Reading the interface of a minibinder for proline--tRNA ligase

The target is proline--tRNA ligase, the enzyme that attaches proline to its tRNA, though this sequence may be just one domain. The site combines strands, neighbouring loops and part of a helix.

Target sequence: MSITKVKEYFKSFGIEGKVIELEQSSATVELAAAAIGCEPERIAKTLSFLVDGKGILIVVAGDAKIDNRKYREEFHEKAKMIPADGVEAIIGHAPGGVCPFGINEEVDVYLDISIKLFSTVYPAAGSGNSAIELNITELEKYSNSKKWVDVCKGWLANE

Starting binder, 69 residues: NNELTPAQEVRMARAIRDLAEINDNHSELFDEYPEFFDEAQEIQSSGAPPPIMLLQLEELVARLMKKLQ

Predicted complex (target, then binder):
């Protein structure tokens, strides 16, 4: 199970006890936020893509969506999703459990500036009913992120 | 319920294959209708129980196929 894999990953840092396990899987950011008791924007989404045949992850705020123009400027190709039946092989987590922790070694992780608005965020921890509260420094460290990017829209409601 | 029946597993495999084919061979639909790409990403990242994800994927694929007509 992906949550077991994530807990083993966090064990090397001594933080496996920080994983929050919820009683129910949530179908939406809003439901996850309600279960945790946080703003929906602080539910960090981990989105997966193919870039030049390679799997990448982008961690974004719960209300953020990919901006295709910004994405193309950053990655030099349009966004390509990983088909659901390929996600586990490429990333190391099944759909619904995708997170930037305990992933396959060759997967690059990017953090979107939409998550910098918050002192802490709640990325998934290997399942649809698990999360971990991390501040931005912890997220950078534990995700082994490659760089910060600006590839989203919708996270600044009044622009 | 969090599990697919064998019949639902066949449906899931078909929906995934159809979405992958659209993504590979008809990606221009996502340029014209970026909301469908957003929806596909949300479905795959949501953590929804598999029977719910199946219905969401089938509905999305049906709408994409209609645009290809």
């Amino acid at each position: 199970m992906s949550i077991t894999k994530v807990k083993e990953y966090f064990k090397s840092f001594g933080i496996e006890g920080k994983v929050i396990e919820l009683e129910q899987s949530s179908a939406t950011v809003e439901l996850a936020a309600a279960a945790i008791g946080c703003e929906p924007e602080r539910i960090a989404k981990t989105l997966s893509f193919l870039v030049d045949g390679k799997g990448i992850l982008i961690v974004v705020a719960g209300d953020a969506k990919i901006d295709n123009r910004k994405y193309r400027e950053e990655f030099h190709e349009k966004a390509k999703m990983i088909p659901a039946d390929g996600v586990e092989a490429i990333i190391g987590h099944a759909p619904g459990g995708v997170c930037p922790f305990g992933i396959n070694e060759e997967v690059d992780v990017y953090l979107d500036i939409s998550i910098k608005l918050f002192s802490t965020v709640y990325p998934a921890a290997g399942s649809g009913n698990s999360a971990i509260e991390l501040n931005i420094t912890e997220l950078e460290k534990y995700s082994n992120s490659k760089k910060w990017v600006d590839v989203c829209k919708g996270w600044l409601a009044n622009e | 319920n969090n599990e697919l029946t064998p019949a639902q597993e066949v449906r899931m495999a078909r929906a995934i294959r159809d979405l992958a084919e659209i993504n590979d061979n008809h990606s221009e639909l996502f340029d014209e209708y970026p909301e469908f790409f957003d929806e596909a990403q949300e479905i795959q990242s949501s953590g929804a129980p598999p029977p719910i994800m199946l219905l969401q994927l089938e509905e999305l694929v049906a709408r994409l196929m209609k645009k290809l007509q």

Nothing here is measured in a lab: the structures are modelled, and each effect is judged from the predicted interface. Each mutant is built on and compared with the working design, the best so far. Target residues are marked as such, and all others are the binder's.

F37, in helix 3, rests against target F49, A79, K80 and M81. What does F37L do?

Prediction: Little difference. Of those partners, leucine keeps only target M81. New contacts from Q41, Q44 and S46 may compensate for the missing ring.

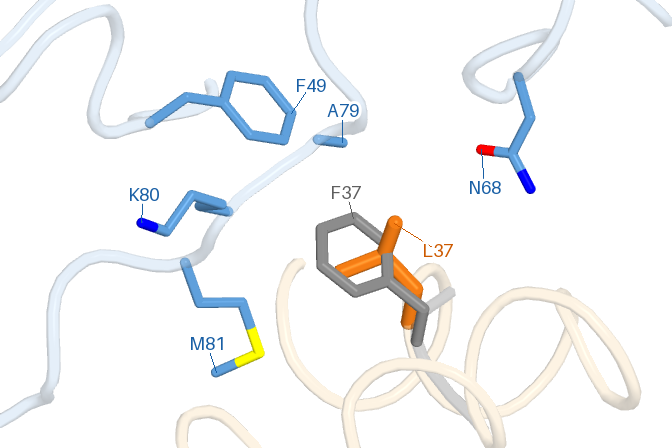
F37L near target F49, A79, K80 and M81, with the old side chain gray, the new one orange and target residues blue. Only one of the repeated predictions is pictured each time, with dashes for its possible hydrogen bonds; a bond that most other predictions lack is treated as absent in the text.

A20 in helix 1 touches target P83, while Q41 in helix 3 hydrogen-bonds to the target S48 backbone and contacts target F49 and M81. How does A20R with Q41R fare?

Prediction: A loss. The binder cannot be placed reliably, and this mutant alone cannot say which arginine is responsible.

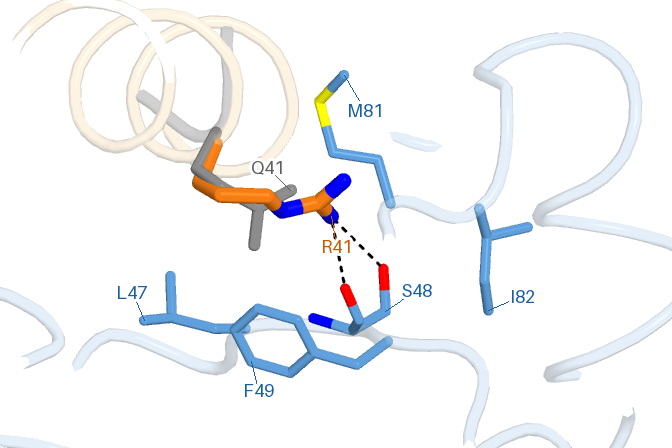
Q41R near target S48, F49 and M81.

D31 in helix 2 forms a salt bridge with target K78. What if D31Y is paired with F37Y, at the ring beside target F49 and M81?

Prediction: The pair is expected to hurt, and its placement is uncertain. Removing the charge or burying a hydroxyl could each be costly.

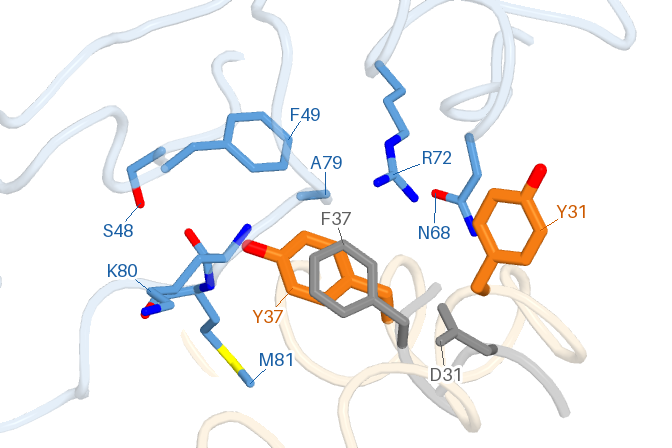
D31Y and F37Y with target F49, N68, R72 and M81.

S46, in a loop, grazes target S26 and A27. Does S46G matter?

Prediction: Hardly. Glycine brushes target G96, and E42 gains a salt bridge to target K65. The serine side chain probably contributes little here.

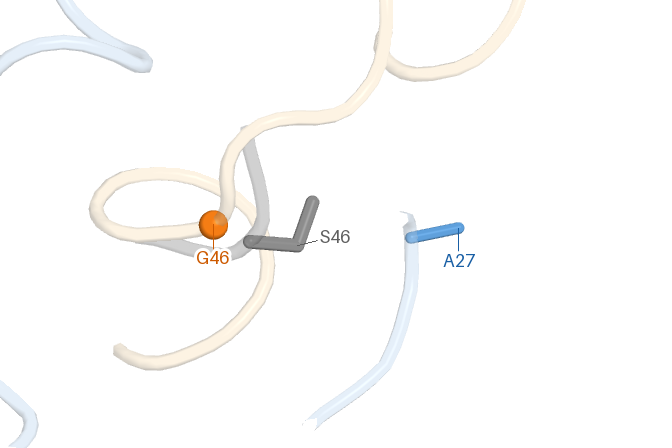
S46G beside target A27.

E28 in helix 2 only just reaches target K78. What comes of E28Y?

Prediction: The mutant scores about level. Tyrosine finds no lasting partner, suggesting a position on the fringe of the interface.

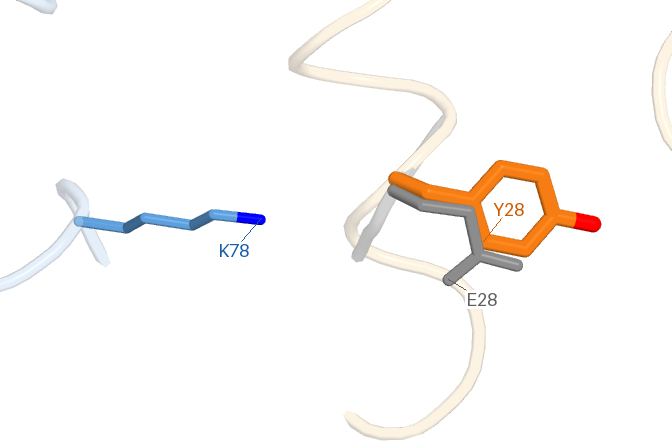
E28Y and target K78.

P34 in helix 3 lightly touches target N68. What follows from P34T?

Prediction: It scores below the working design, with no dependable pose. Proline restricts the backbone, so it may help set the start of this helix.

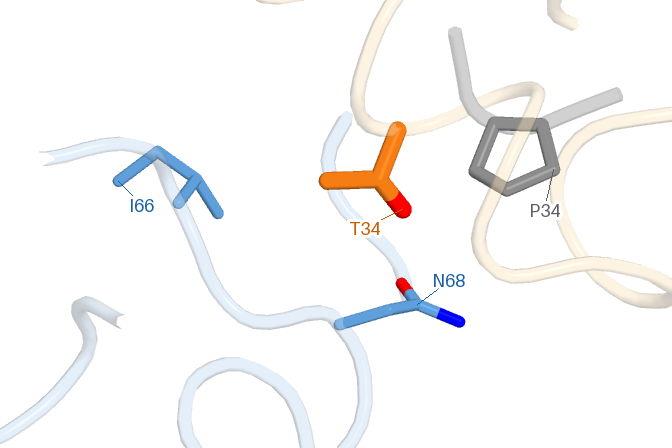
P34T near target I66 and N68.

What about Q41R alone, replacing the glutamine that meets target S48, F49 and M81?

Prediction: The change is expected to reduce affinity, and no clear binding arrangement emerges. Long, charged arginine probably fits poorly where a neutral amide meets the target backbone.

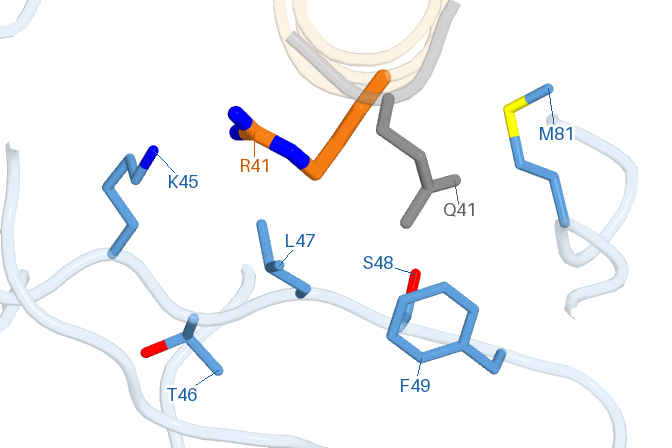
Q41R with target K45, L47, S48, F49 and M81.

E42 in helix 3 pairs its charge with target K45. What happens when E42D shortens it?

Prediction: No appreciable shift, so the change is not kept. Aspartate bridges to target K45 and K65, and D38 to target K153, while Q44 leaves target A84. Keeping the negative charge seems sufficient.

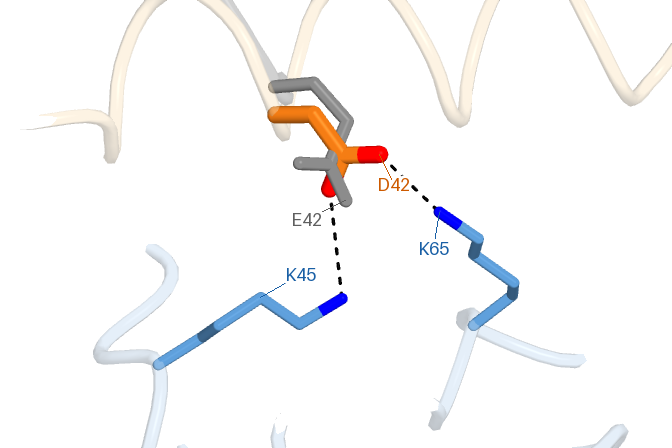
E42D with target K45 and K65.

A40 in helix 3 lies against target M81. How does A40P do together with E42K, at the salt bridge to target K45?

Prediction: A loss, with the pose unresolved. Proline could break the helix, and lysine could be repelled by the target's lysines, but neither effect is isolated.

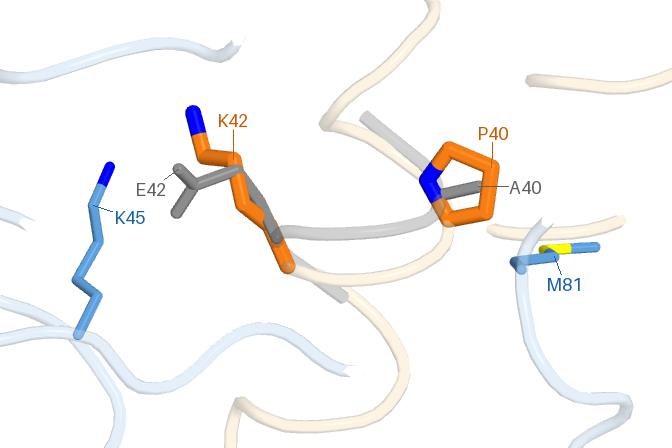
A40P and E42K with target K45 and M81.

S27 in helix 2 hydrogen-bonds to target K78. What does S27M bring?

Prediction: Roughly a tie. Methionine leans on target N68 and K78, and N23 gains hydrogen bonds, but D31 loses its salt bridge. These effects may cancel.

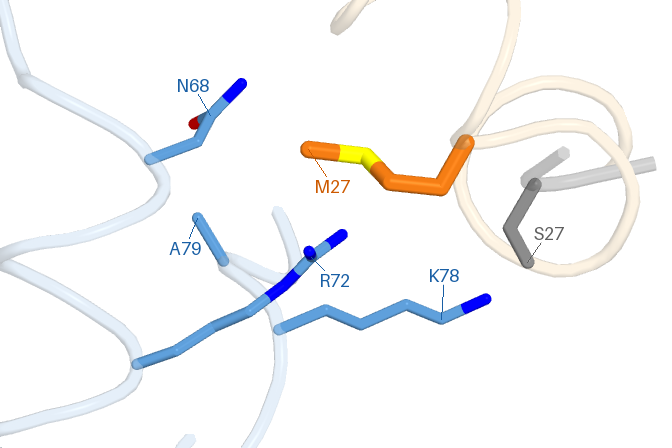
S27M near target N68, R72, K78 and A79.

I16 in helix 1 sits against target A84 and D85. How does I16H compare?

Prediction: Affinity is expected to stay similar. Histidine retains only target A84, perhaps offset by new salt bridges from D38 and E42.

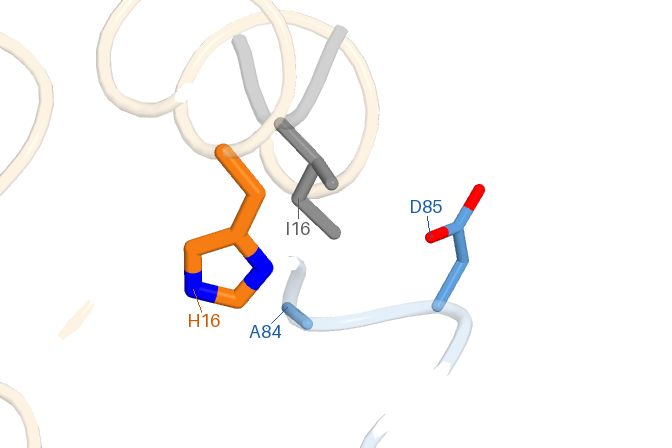
I16H beside target A84 and D85.

What if the proline that skims target N68 becomes glutamine, P34Q?

Prediction: This is expected to hurt, and again the binder has no trustworthy placement. With threonine also unfavorable, a role for proline in shaping the backbone looks more likely.

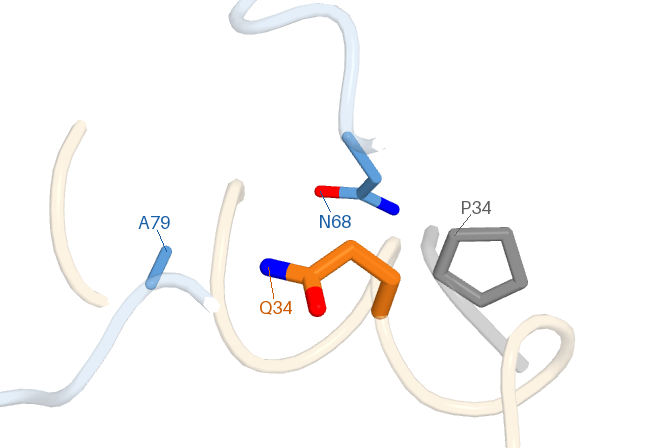
P34Q near target N68 and A79.

Does I16V, trimming the side chain against target A84 and D85, make a difference?

Prediction: Very little. Valine holds both contacts, and position 16 appears to tolerate some variety in size and polarity.

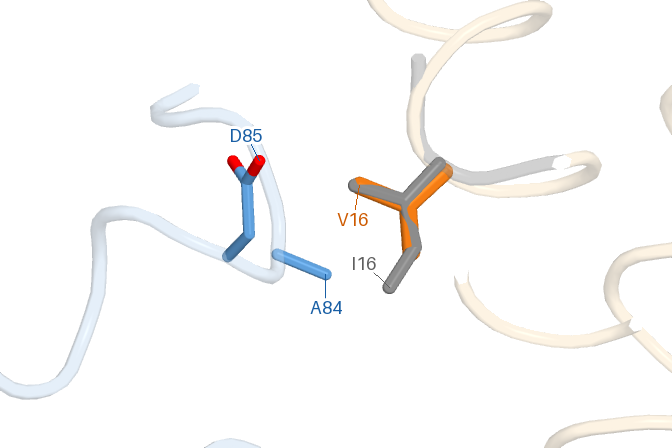
I16V with target A84 and D85.

D31 and E42 pair with target K78 and K45, respectively. What do D31W and E42R do together?

Prediction: The mutant scores below the working design and lacks a reliable pose. Losing both acids against a positively charged surface is a plausible cause, though their shares are unknown.

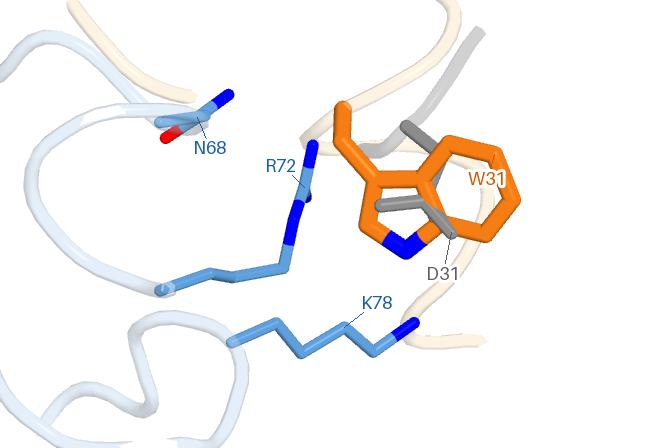
D31W, laid onto the earlier design's pose, with target N68, R72 and K78.

A13 in helix 1 has no persistent target contact. What if A13K accompanies E42D, at the acid facing target K45?

Prediction: A gain, and both changes enter the working design. D42 bridges to target K45 and K65, and Q44 hydrogen-bonds to the target I82 backbone. Since E42D alone is neutral, K13 probably matters, by itself or in combination. It has no stable partner, so the contacts do not show why.

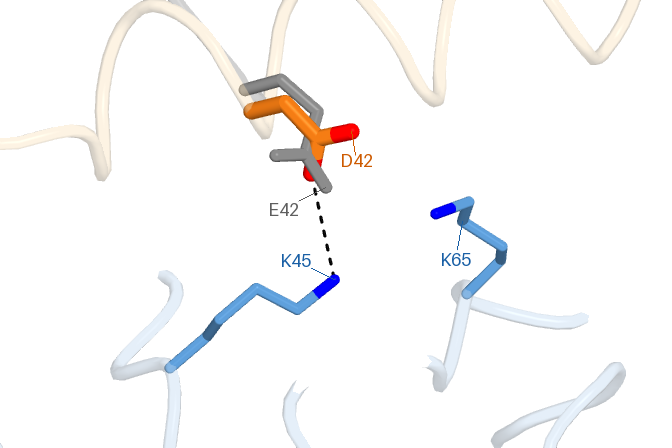
E42D beside target K45 and K65.

E28 still makes glancing contact with target K78. What is the effect of E28D?

Prediction: Essentially none, and E28 stays. Aspartate keeps the faint contact, again suggesting a peripheral position, although N23 and F30 lose touch with target M81.

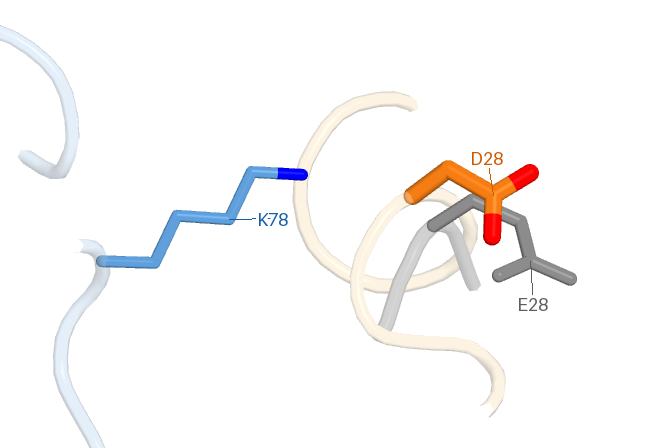
E28D and target K78.

L19 in helix 1 does not steadily engage the target. How does L19Y fare?

Prediction: It scores far above the working design and is carried forward. Tyrosine makes no lasting contact either, but the N23 and D24 backbones now hydrogen-bond to target K78, and N23 to the target A79 backbone. Some contacts from I16, N23 and S27 disappear. The ring may reseat helix 1, an indirect effect the contacts cannot confirm.

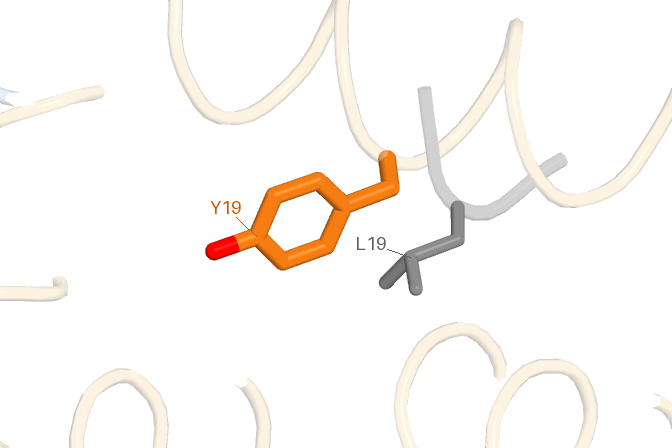
L19Y, with no target residue close enough to draw.

S45 in helix 3 lies against target K45. What does S45V do?

Prediction: It is expected to enhance affinity and is kept. Valine touches target L47 as well as K45, while Q44 gives up target L47 and S46 hydrogen-bonds to the target A27 backbone. A small nonpolar side chain probably suits leucine and the hydrocarbon stem of lysine better than a hydroxyl does.

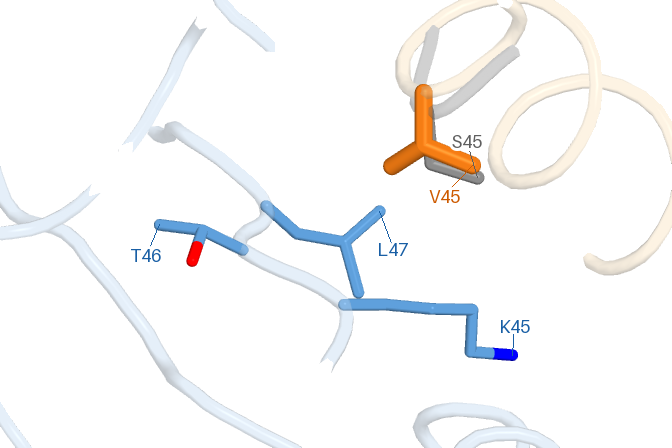
S45V with target K45, T46 and L47.

The best design overall carries A13K, L19Y, D42 from E42D, and S45V. It scores far above the start, with a confidently predicted interface.

Final sequence: NNELTPAQEVRMKRAIRDYAEINDNHSELFDEYPEFFDEAQDIQVSGAPPPIMLLQLEELVARLMKKLQ

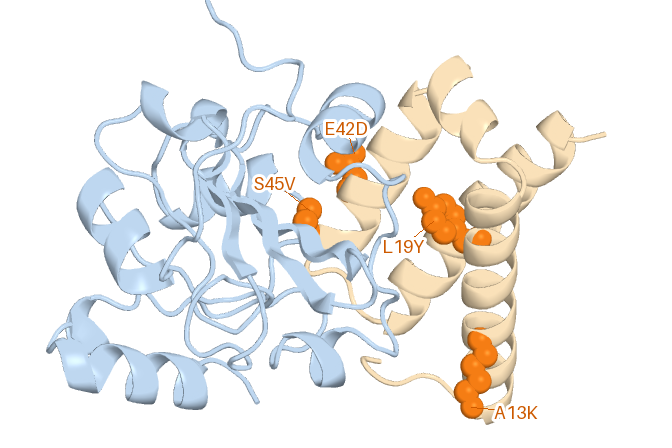
The final complex, with the target pale blue, the binder pale orange and side chains that differ from the start as orange spheres.

The predictions favor an interface centred on helix 3. Position 37 suits a hydrophobic side chain near target M81, with phenylalanine and leucine comparable in the starting design. Q41 and Q44 offer neutral amides to the target backbone, position 42 suits an acid facing target lysines, and valine at 45 covers target K45 and L47. Around this core, the final model pairs D38 with target K153 and D31 with target R72, while N23 and D24 hold the target loop at K78 and A79.

They also favor tyrosine at 19, proline at 34 and lysine at 13 alongside D42, although positions 13, 19 and 34 make little or no direct contact. Positions 16, 27, 28 and 46 tolerate the changes tried. The predictions argue against arginine at 41 and against replacing P34. With less certainty, since these come only in pairs, they also disfavor proline at 40, a positive charge at 42 and aromatic rings at 31.